The target is the PTS cellobiose transporter subunit IIC from Lactobacillales, or possibly one domain of it.

Target sequence: MNKKCILIVCESGISASLFVSKFIQLHKDQGEDNYIDYASISRVERRLQENQYDVLLLAPQVKKYGEAIGKSIKEAAQTSKIVYIKPEDYNTMNISKINLQVSEVLKDN

Starting minibinder: NSKHKEKFLEMMRAIAAEIKAGNYVRAMEIHTEAEEFYDKYLLPEGDEEAEEMFAELRRRILQ

Folding the sequences together gives this model.
């Protein structure tokens, strides 16, 4: 199947690190061969220069940078989709529900 | 500045130690903090070796 590349954009901290770890594990448990990466907001532009991503998955704390990130995606000549994590899903670590958001965006491709 | 460089190297060593200990969540936490620190205080000079270090440590964390 087609490998997808997902960039999780977050602020530093234990909650973000736990989220990324759990998100990676869910894809492994599902047998998905997707590449899951992470970046703080200051690294998004460099990540886009280094790799192509199908989805940028934004934690609630970085939602306010969505327009700037969209501009960076265009400047990198990518067609990445942005998915905004809902605060209630992030705060409860509802990984399955967040992954459904990502899956819906990936299916529309 | 040498003080920022020393702190950065200390963070890099801490990441490597946490990876070796199997503490990947903690390693990732320090890694993102180190990226923010590097980008704020060290990036104007740039350092390709540091960028390679970031990439290698990230790959080890993501395994």
């Amino acid at each position: 199947m087609n490998k997808k590349c997902i960039l999780i954009v977050c602020e530093s901290g234990i909650s973000a690190s736990l989220f990324v770890s759990k998100f990676i594990q869910l894809h492994k448990d599902q047998g998905e061969d997707n590449y899951i990466d992470y970046a703080s907001i200051s690294r998004v532009e460099r990540r886009l220069q280094e790799n192509q991503y199908d989805v940028l998955l934004l934690a609630p704390q970085v939602k306010k940078y969505g327009e700037a990130i969209g501009k960076s995606i265009k400047e990198a000549a990518q067609t990445s989709k942005i998915v905004y994590i809902k605060p209630e899903d992030y705060n409860t670590m509802n990984i399955s529900k967040i992954n459904l958001q990502v899956s819906e965006v990936l299916k529309d491709n | 500045n040498s003080k920022h460089k020393e702190k950065f190297l200390e963070m890099m060593r801490a990441i490597a130690a946490e990876i070796k200990a199997g503490n990947y969540v903690r390693a990732m936490e320090i890694h993102t903090e180190a990226e923010e620190f590097y980008d704020k205080y060290l990036l104007p000079e740039g350092d390709e070796e540091a960028e390679e270090m970031f990439a290698e440590l990230r790959r080890r964390i993501l395994q």

Every structure and binding effect described here is computed, and none is measured.

The first design makes the edit E51A, and with it in place the binder is predicted to underperform the starting sequence. Glu51, on the binder's third helix, forms salt bridges with the target's Arg43 and Arg46 and rests against Arg46. Alanine has neither the charge nor the reach to do this. Hydrogen bonds to the target's Ser17 and Ser42 also disappear, and the starting sequence remains the working design.

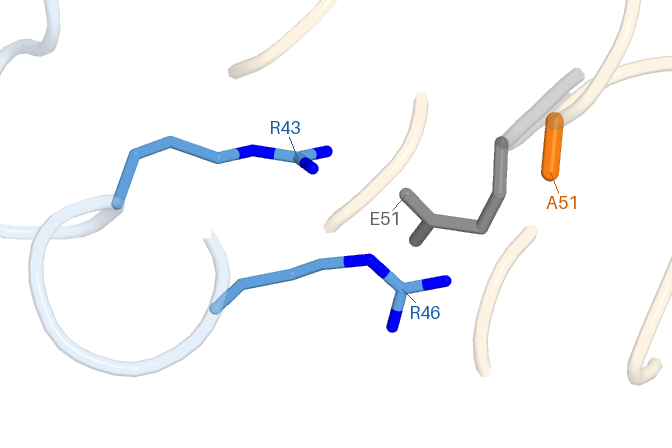
E51A beside the target's Arg43 and Arg46, with the old side chain in gray, the new one in orange and target residues in blue. These views use one predicted model apiece and draw its polar contacts as dashes; the text goes by what most predictions agree on, which may be fewer bonds.

Next comes E51W, which the prediction counts as a loss for binding. Tryptophan lies against the target's Arg43 but cannot replace the salt bridges. The binder's Glu35 gains a bridge to Arg43, while hydrogen bonds to the target's Ser12, Ser17 and Ser42 go. With both a small and a large neutral residue falling short, position 51 seems to need its negative charge.

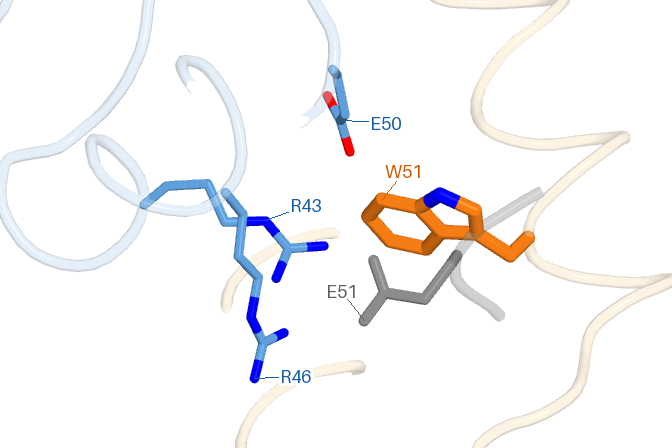
E51W with the target's Arg43, Arg46 and Glu50.

Relative to the working design, A55K is predicted to bind better. Ala55, also on the third helix, has no lasting contact with the target, whereas lysine reaches across to lie against the target's Glu50. The charges are complementary, which may help, although no salt bridge forms between them. The binder's Glu35 also picks up a salt bridge to the target's Arg43. Lys55 joins the working design.

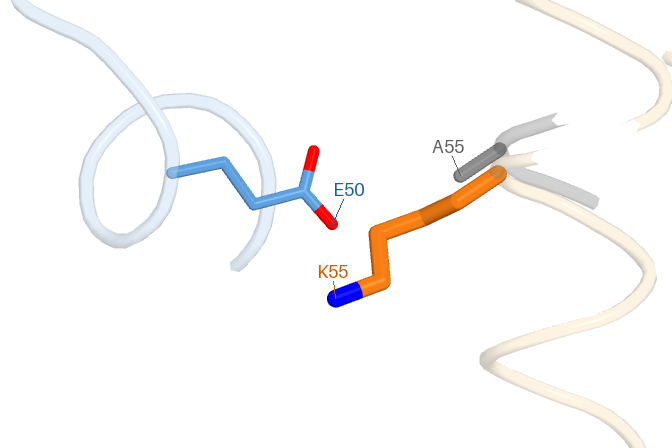
A55K with the target's Glu50.

Following E33D, the target is expected to be bound about as well as before. Glu33, on the binder's second helix, only grazes the target's Ser12, and the shorter aspartate makes a hydrogen bond to it. That bond may be worth little more than the bonds to water it replaces. Glu33 stays.

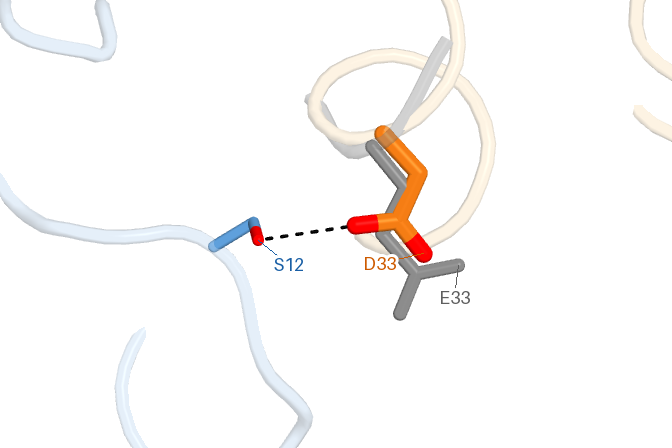
E33D with the target's Ser12.

K55F produces much looser predicted binding than the working design. Phenylalanine hardly meets the target's Glu50, and the neighboring binder residue Phe54 loses its hold on the target's Arg43. A rigid, uncharged ring is probably a poor partner for this acidic spot, which a flexible lysine suits. Lys55 is kept.

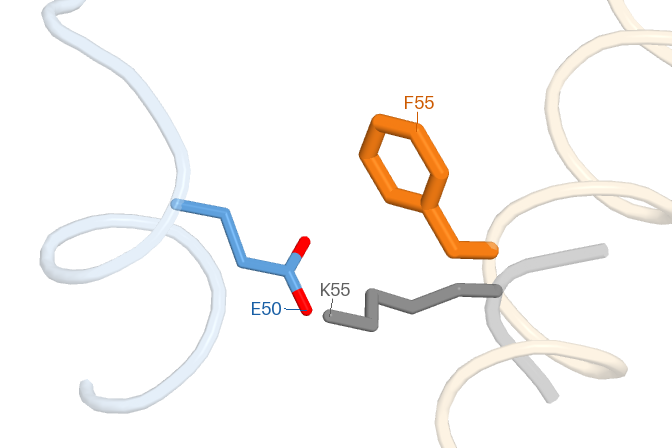
K55F with the target's Glu50.

With T32S installed, the design is modelled as an inferior binder. Thr32, on the second helix, sits against Ser12 in a target loop. Serine lacks threonine's methyl group and only brushes the target's Gly13 and Tyr38. The smaller side chain likely leaves this space underfilled, and the edit is dropped.

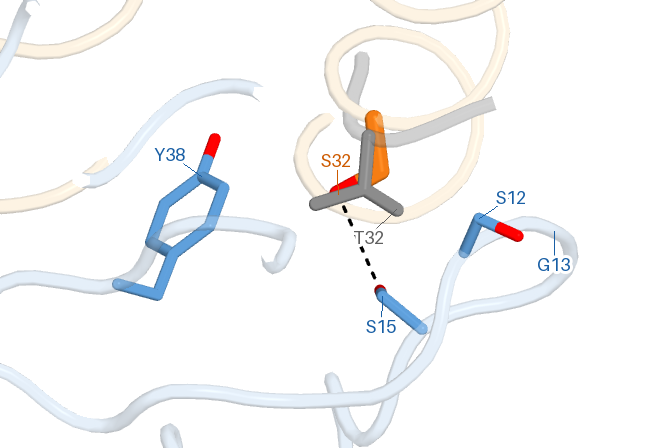
T32S with the target's Ser12, Gly13, Ser15 and Tyr38.

With I61V in place, the binder is predicted to fall far short of the working design. Both residues, near the end of the third helix, make only glancing contact with the target's Tyr38, so the direct contacts do not explain the drop. Elsewhere, the binder's Glu35 loses its bridge to the target's Arg43, and Lys55 comes away from the target's Glu50. Ile61 may help hold the binder's helices in position, and it stays.

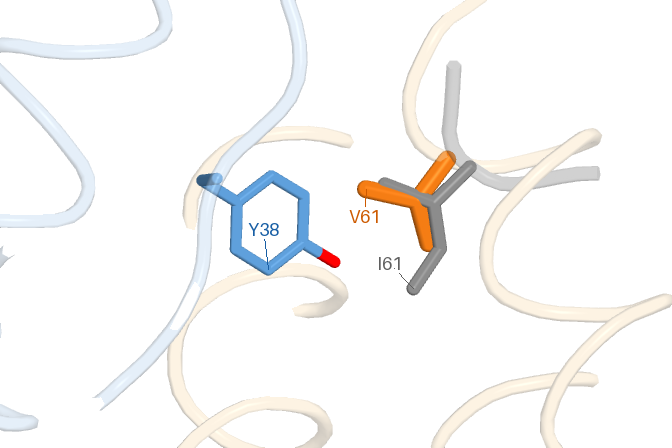
I61V with the target's Tyr38.

L62Q comes out as a large predicted loss for binding. The binder's Leu62 lies across a target strand, covering Tyr35, Asp37 and Tyr38. Glutamine still rests on Tyr35 and adds hydrogen bonds to Tyr35, Asp37 and the backbone of Ile36, but it gives up the close fit against Asp37 and Tyr38. Nonpolar coverage appears to matter more here than polar bonds, so leucine is retained.

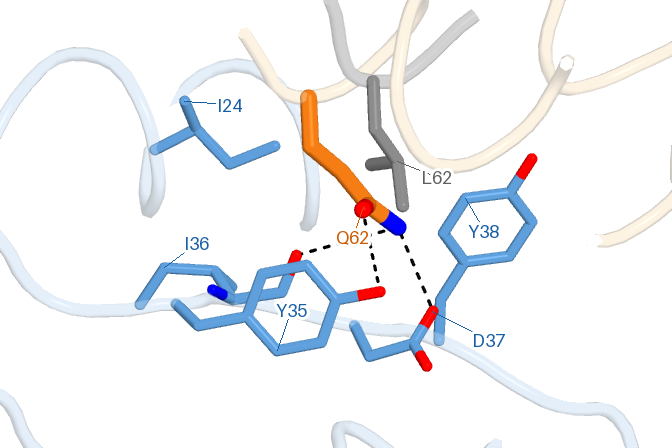
L62Q with the target's Ile24, Tyr35, Ile36, Asp37 and Tyr38.

Relative to the working design, E29P binds worse in the prediction. The binder's Glu29 nestles against the target's Gly13 and Ile14, bonds to the Ile14 backbone, and shares a backbone hydrogen bond with the target's Ser17. Proline keeps only the Gly13 contact. It has no backbone NH and tends to distort helices, which may explain why the damage spreads: the binder's His31 stops resting on the target's Tyr38, and Glu35 and Glu51 lose their bridges to the target's Arg43. A new backbone bond between the binder's Val25 and Ser17 does not compensate, and Glu29 stays.

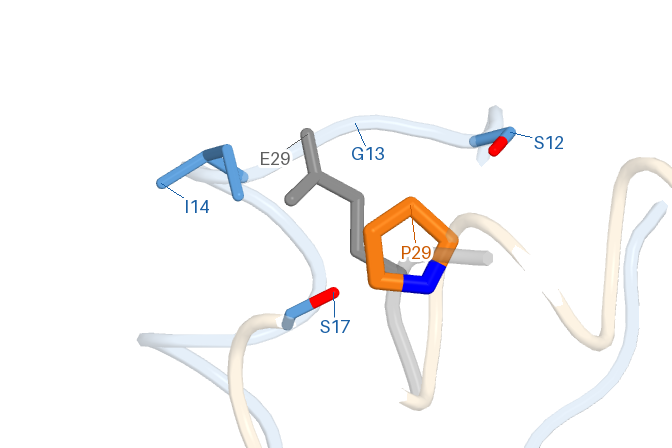
E29P with the target's Ser12, Gly13, Ile14 and Ser17.

Following V25R, the target is expected to be held less tightly. Val25, early in the second helix, touches the target's Ser17, and arginine extends that contact to Leu18 and Ser21. It finds no acidic partner there, however, and the binder's Glu29 trades its backbone bond with Ser17 for a different hydrogen bond to it. A long, charged side chain may cost more than its added contact returns. Valine is kept.

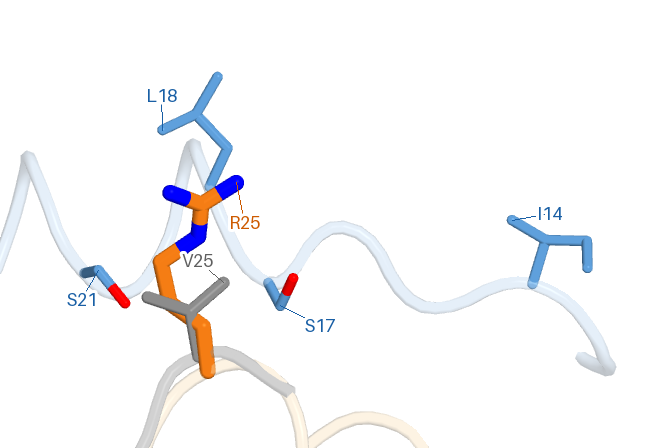
V25R with the target's Ile14, Ser17, Leu18 and Ser21.

F54H produces far looser computed binding than the working design. The binder's Phe54 rests against the target's Arg43, and histidine replaces that contact with a hydrogen bond. The binder's Lys55 gains a salt bridge to the target's Glu50, while Glu51 no longer lies against the target's Arg46. The new polar bonds apparently cannot make up for losing a hydrophobic side chain, so Phe54 remains.

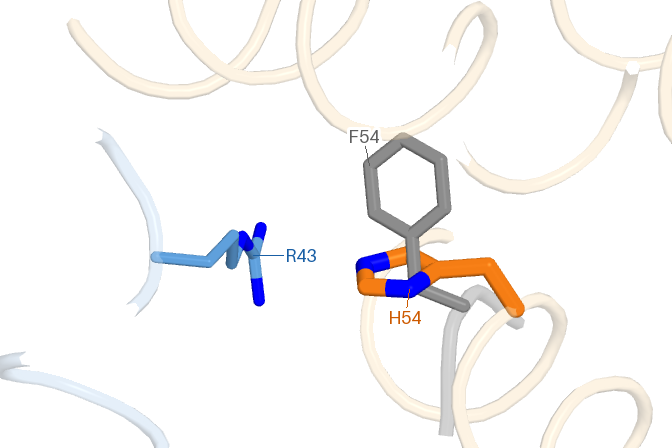
F54H with the target's Arg43.

With D39Q installed, the design is predicted to be an equivalent binder. The binder's Asp39 has a hydrogen bond to the target's Ser42 and a salt bridge to Arg43. Glutamine touches both and hydrogen-bonds to Arg43, though the binder's Phe54 slips off that arginine. The exchange seems to even out, suggesting that charge is optional at position 39. The working design keeps aspartate.

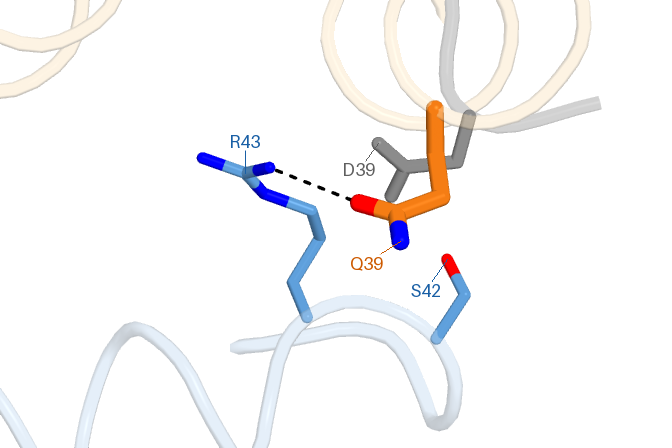
D39Q with the target's Ser42 and Arg43.

With T32M in place, the binder is predicted to outbind the working design. Where threonine leans on the target's Ser12, methionine also reaches Cys10, Tyr38 and Ser40. Its long, flexible, nonpolar side chain seems to fill the space between the target's loops and strand. This fits the earlier serine result, since predicted binding rises with size from serine to threonine to methionine. Met32 is carried forward alongside Lys55.

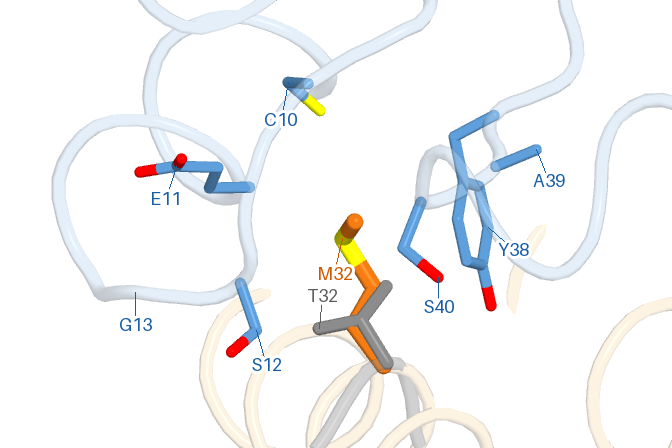
T32M with the target's Cys10, Ser12, Tyr38, Ser40 and their neighbors.

F54L is a non-event for predicted binding. Leucine only skims the target's Arg43, and the binder's Glu36 and Glu51 lose some contact with the target's Ser12 and Arg46, respectively, while Val25 gains the target's Leu18. Since leucine does what histidine could not, hydrophobic character probably matters more at position 54 than a ring against the arginine. With nothing gained, Phe54 stays.

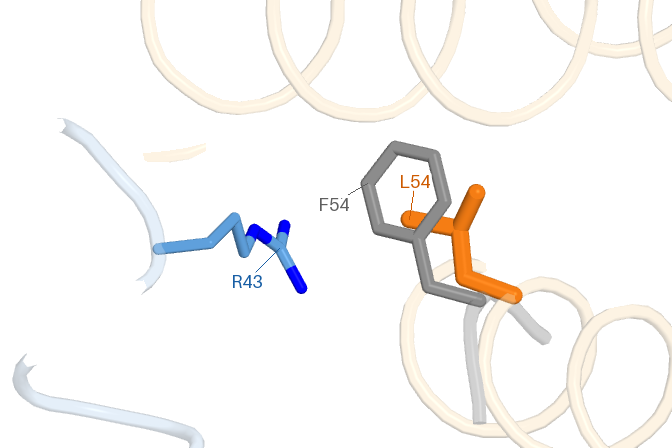
F54L with the target's Arg43.

Relative to the working design, E35D is expected to bind much worse. Like the binder's Glu35, aspartate lies against the target's Arg43 and forms salt bridges with Arg43 and Arg47. The differences lie elsewhere: the binder's Glu29 loses its bond to the target's Ile14, Met32 shifts from the target's Ser40 toward Ala16, and Glu36 eases off the target's Ser12. Perhaps the shorter acid pulls the second helix out of position to reach the arginines. Glutamate is retained.

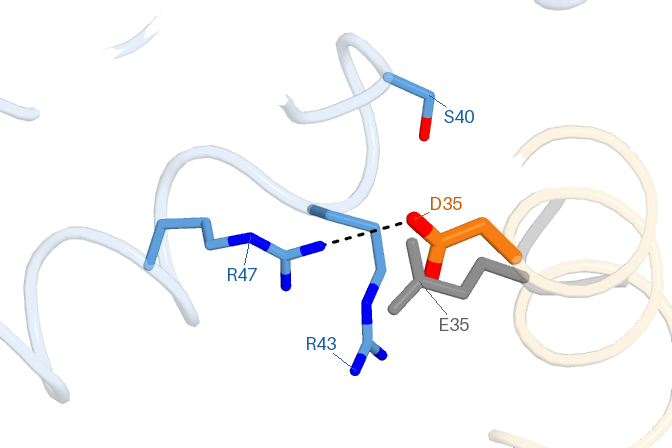
E35D with the target's Ser40, Arg43 and Arg47.

Following E10K, the target should be bound just as well, according to the prediction. Position 10 is on the binder's first helix, and neither residue makes a lasting contact with the target. The charge reversal is probably too distant to matter, and it is not adopted.

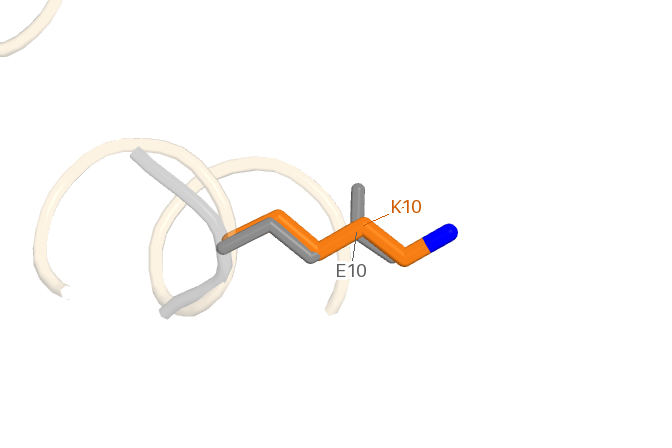
E10K, with no target residue near enough to draw.

N23D produces computed binding equivalent to the working design's. Asn23 sits in the loop before the binder's second helix and does not engage the target. Neither does the similarly sized aspartate, so the added charge has no partner. Asn23 stays.

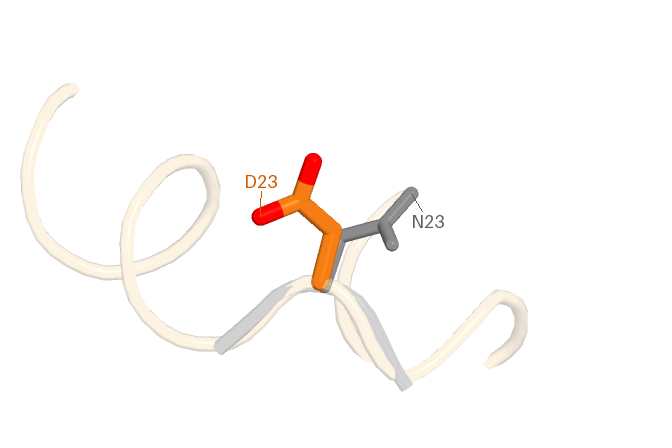
N23D, with no target residue near enough to draw.

With F54E installed, the design is modelled as a weaker binder. An acid might seem a natural partner for the target's Arg43, but glutamate scarcely touches it and forms no salt bridge. The binder's Glu36 and Asp39 also lose some contact with the target's Ser12 and Ser42, respectively. As with histidine, a polar residue seems a poor stand-in for a hydrophobic one here, and Phe54 is kept.

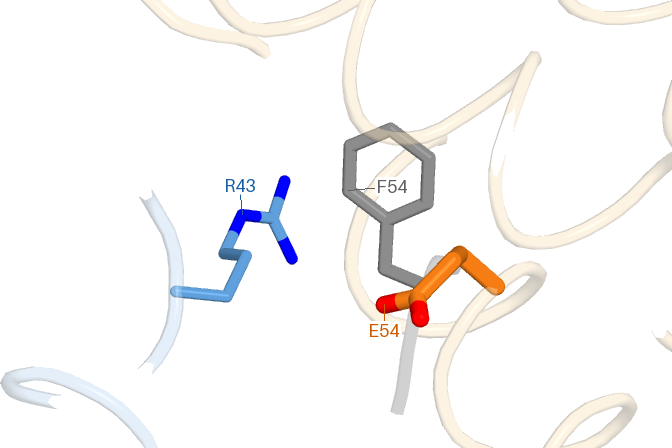
F54E with the target's Arg43.

With E29S in place, the binder is predicted to match the working design. Serine gives up the contact with the target's Gly13 and the bond to Ile14, but still rests on Ile14 and keeps the backbone bond with Ser17. The binder's Val25 gains the target's Leu18, while Glu36 loosens against the target's Ser12. Set beside proline, this suggests that an undisturbed backbone matters more than the glutamate side chain. The edit is not carried forward.

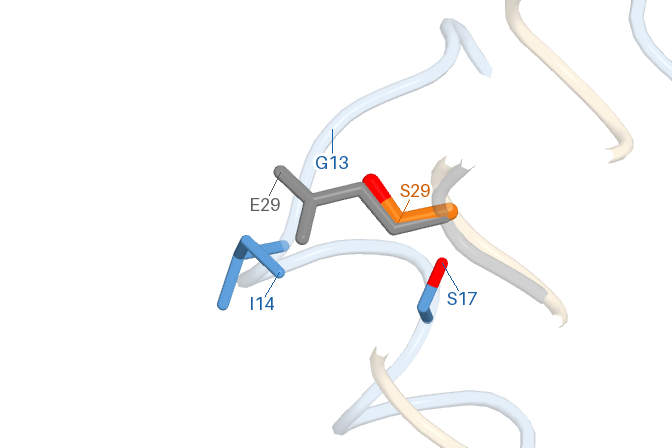
E29S with the target's Gly13, Ile14 and Ser17.

The best design overall combines A55K and T32M. It is predicted to bind far better than the starting sequence, with a confidently modelled interface.

Final minibinder: NSKHKEKFLEMMRAIAAEIKAGNYVRAMEIHMEAEEFYDKYLLPEGDEEAEEMFKELRRRILQ

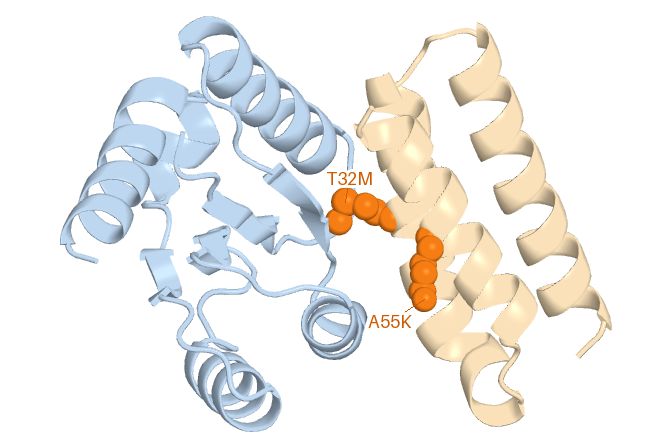
The final complex, with the target in pale blue, the binder in pale orange and the changed side chains, Met32 and Lys55, as orange spheres.

Against this target, the predictions favor a binder that pairs nonpolar coverage with well-placed charge, carried on its second and third helices. Around the target's Tyr38 and the nearby loops, they favor methionine at binder position 32 and leucine at 62, with Ile61 left in place. The binder's Met28, His31 and Arg58 also meet Tyr38, and Glu36 bonds to the target's Ser12, though none of these was varied. Facing the target's Arg43, Arg46 and Arg47, the preference is for full-length glutamates at 35 and 51, with phenylalanine or leucine at 54. Lysine at 55 suits the target's Glu50.

Binder positions 10, 23, 33 and 39 tolerate the substitutions tried, and 29 accepts serine. The predictions disfavor proline at 29, arginine at 25, a ring at 55, neutral residues at 51, shortened side chains at 32, 35 or 61, and polar residues at 54 or 62, even when they bring new hydrogen bonds.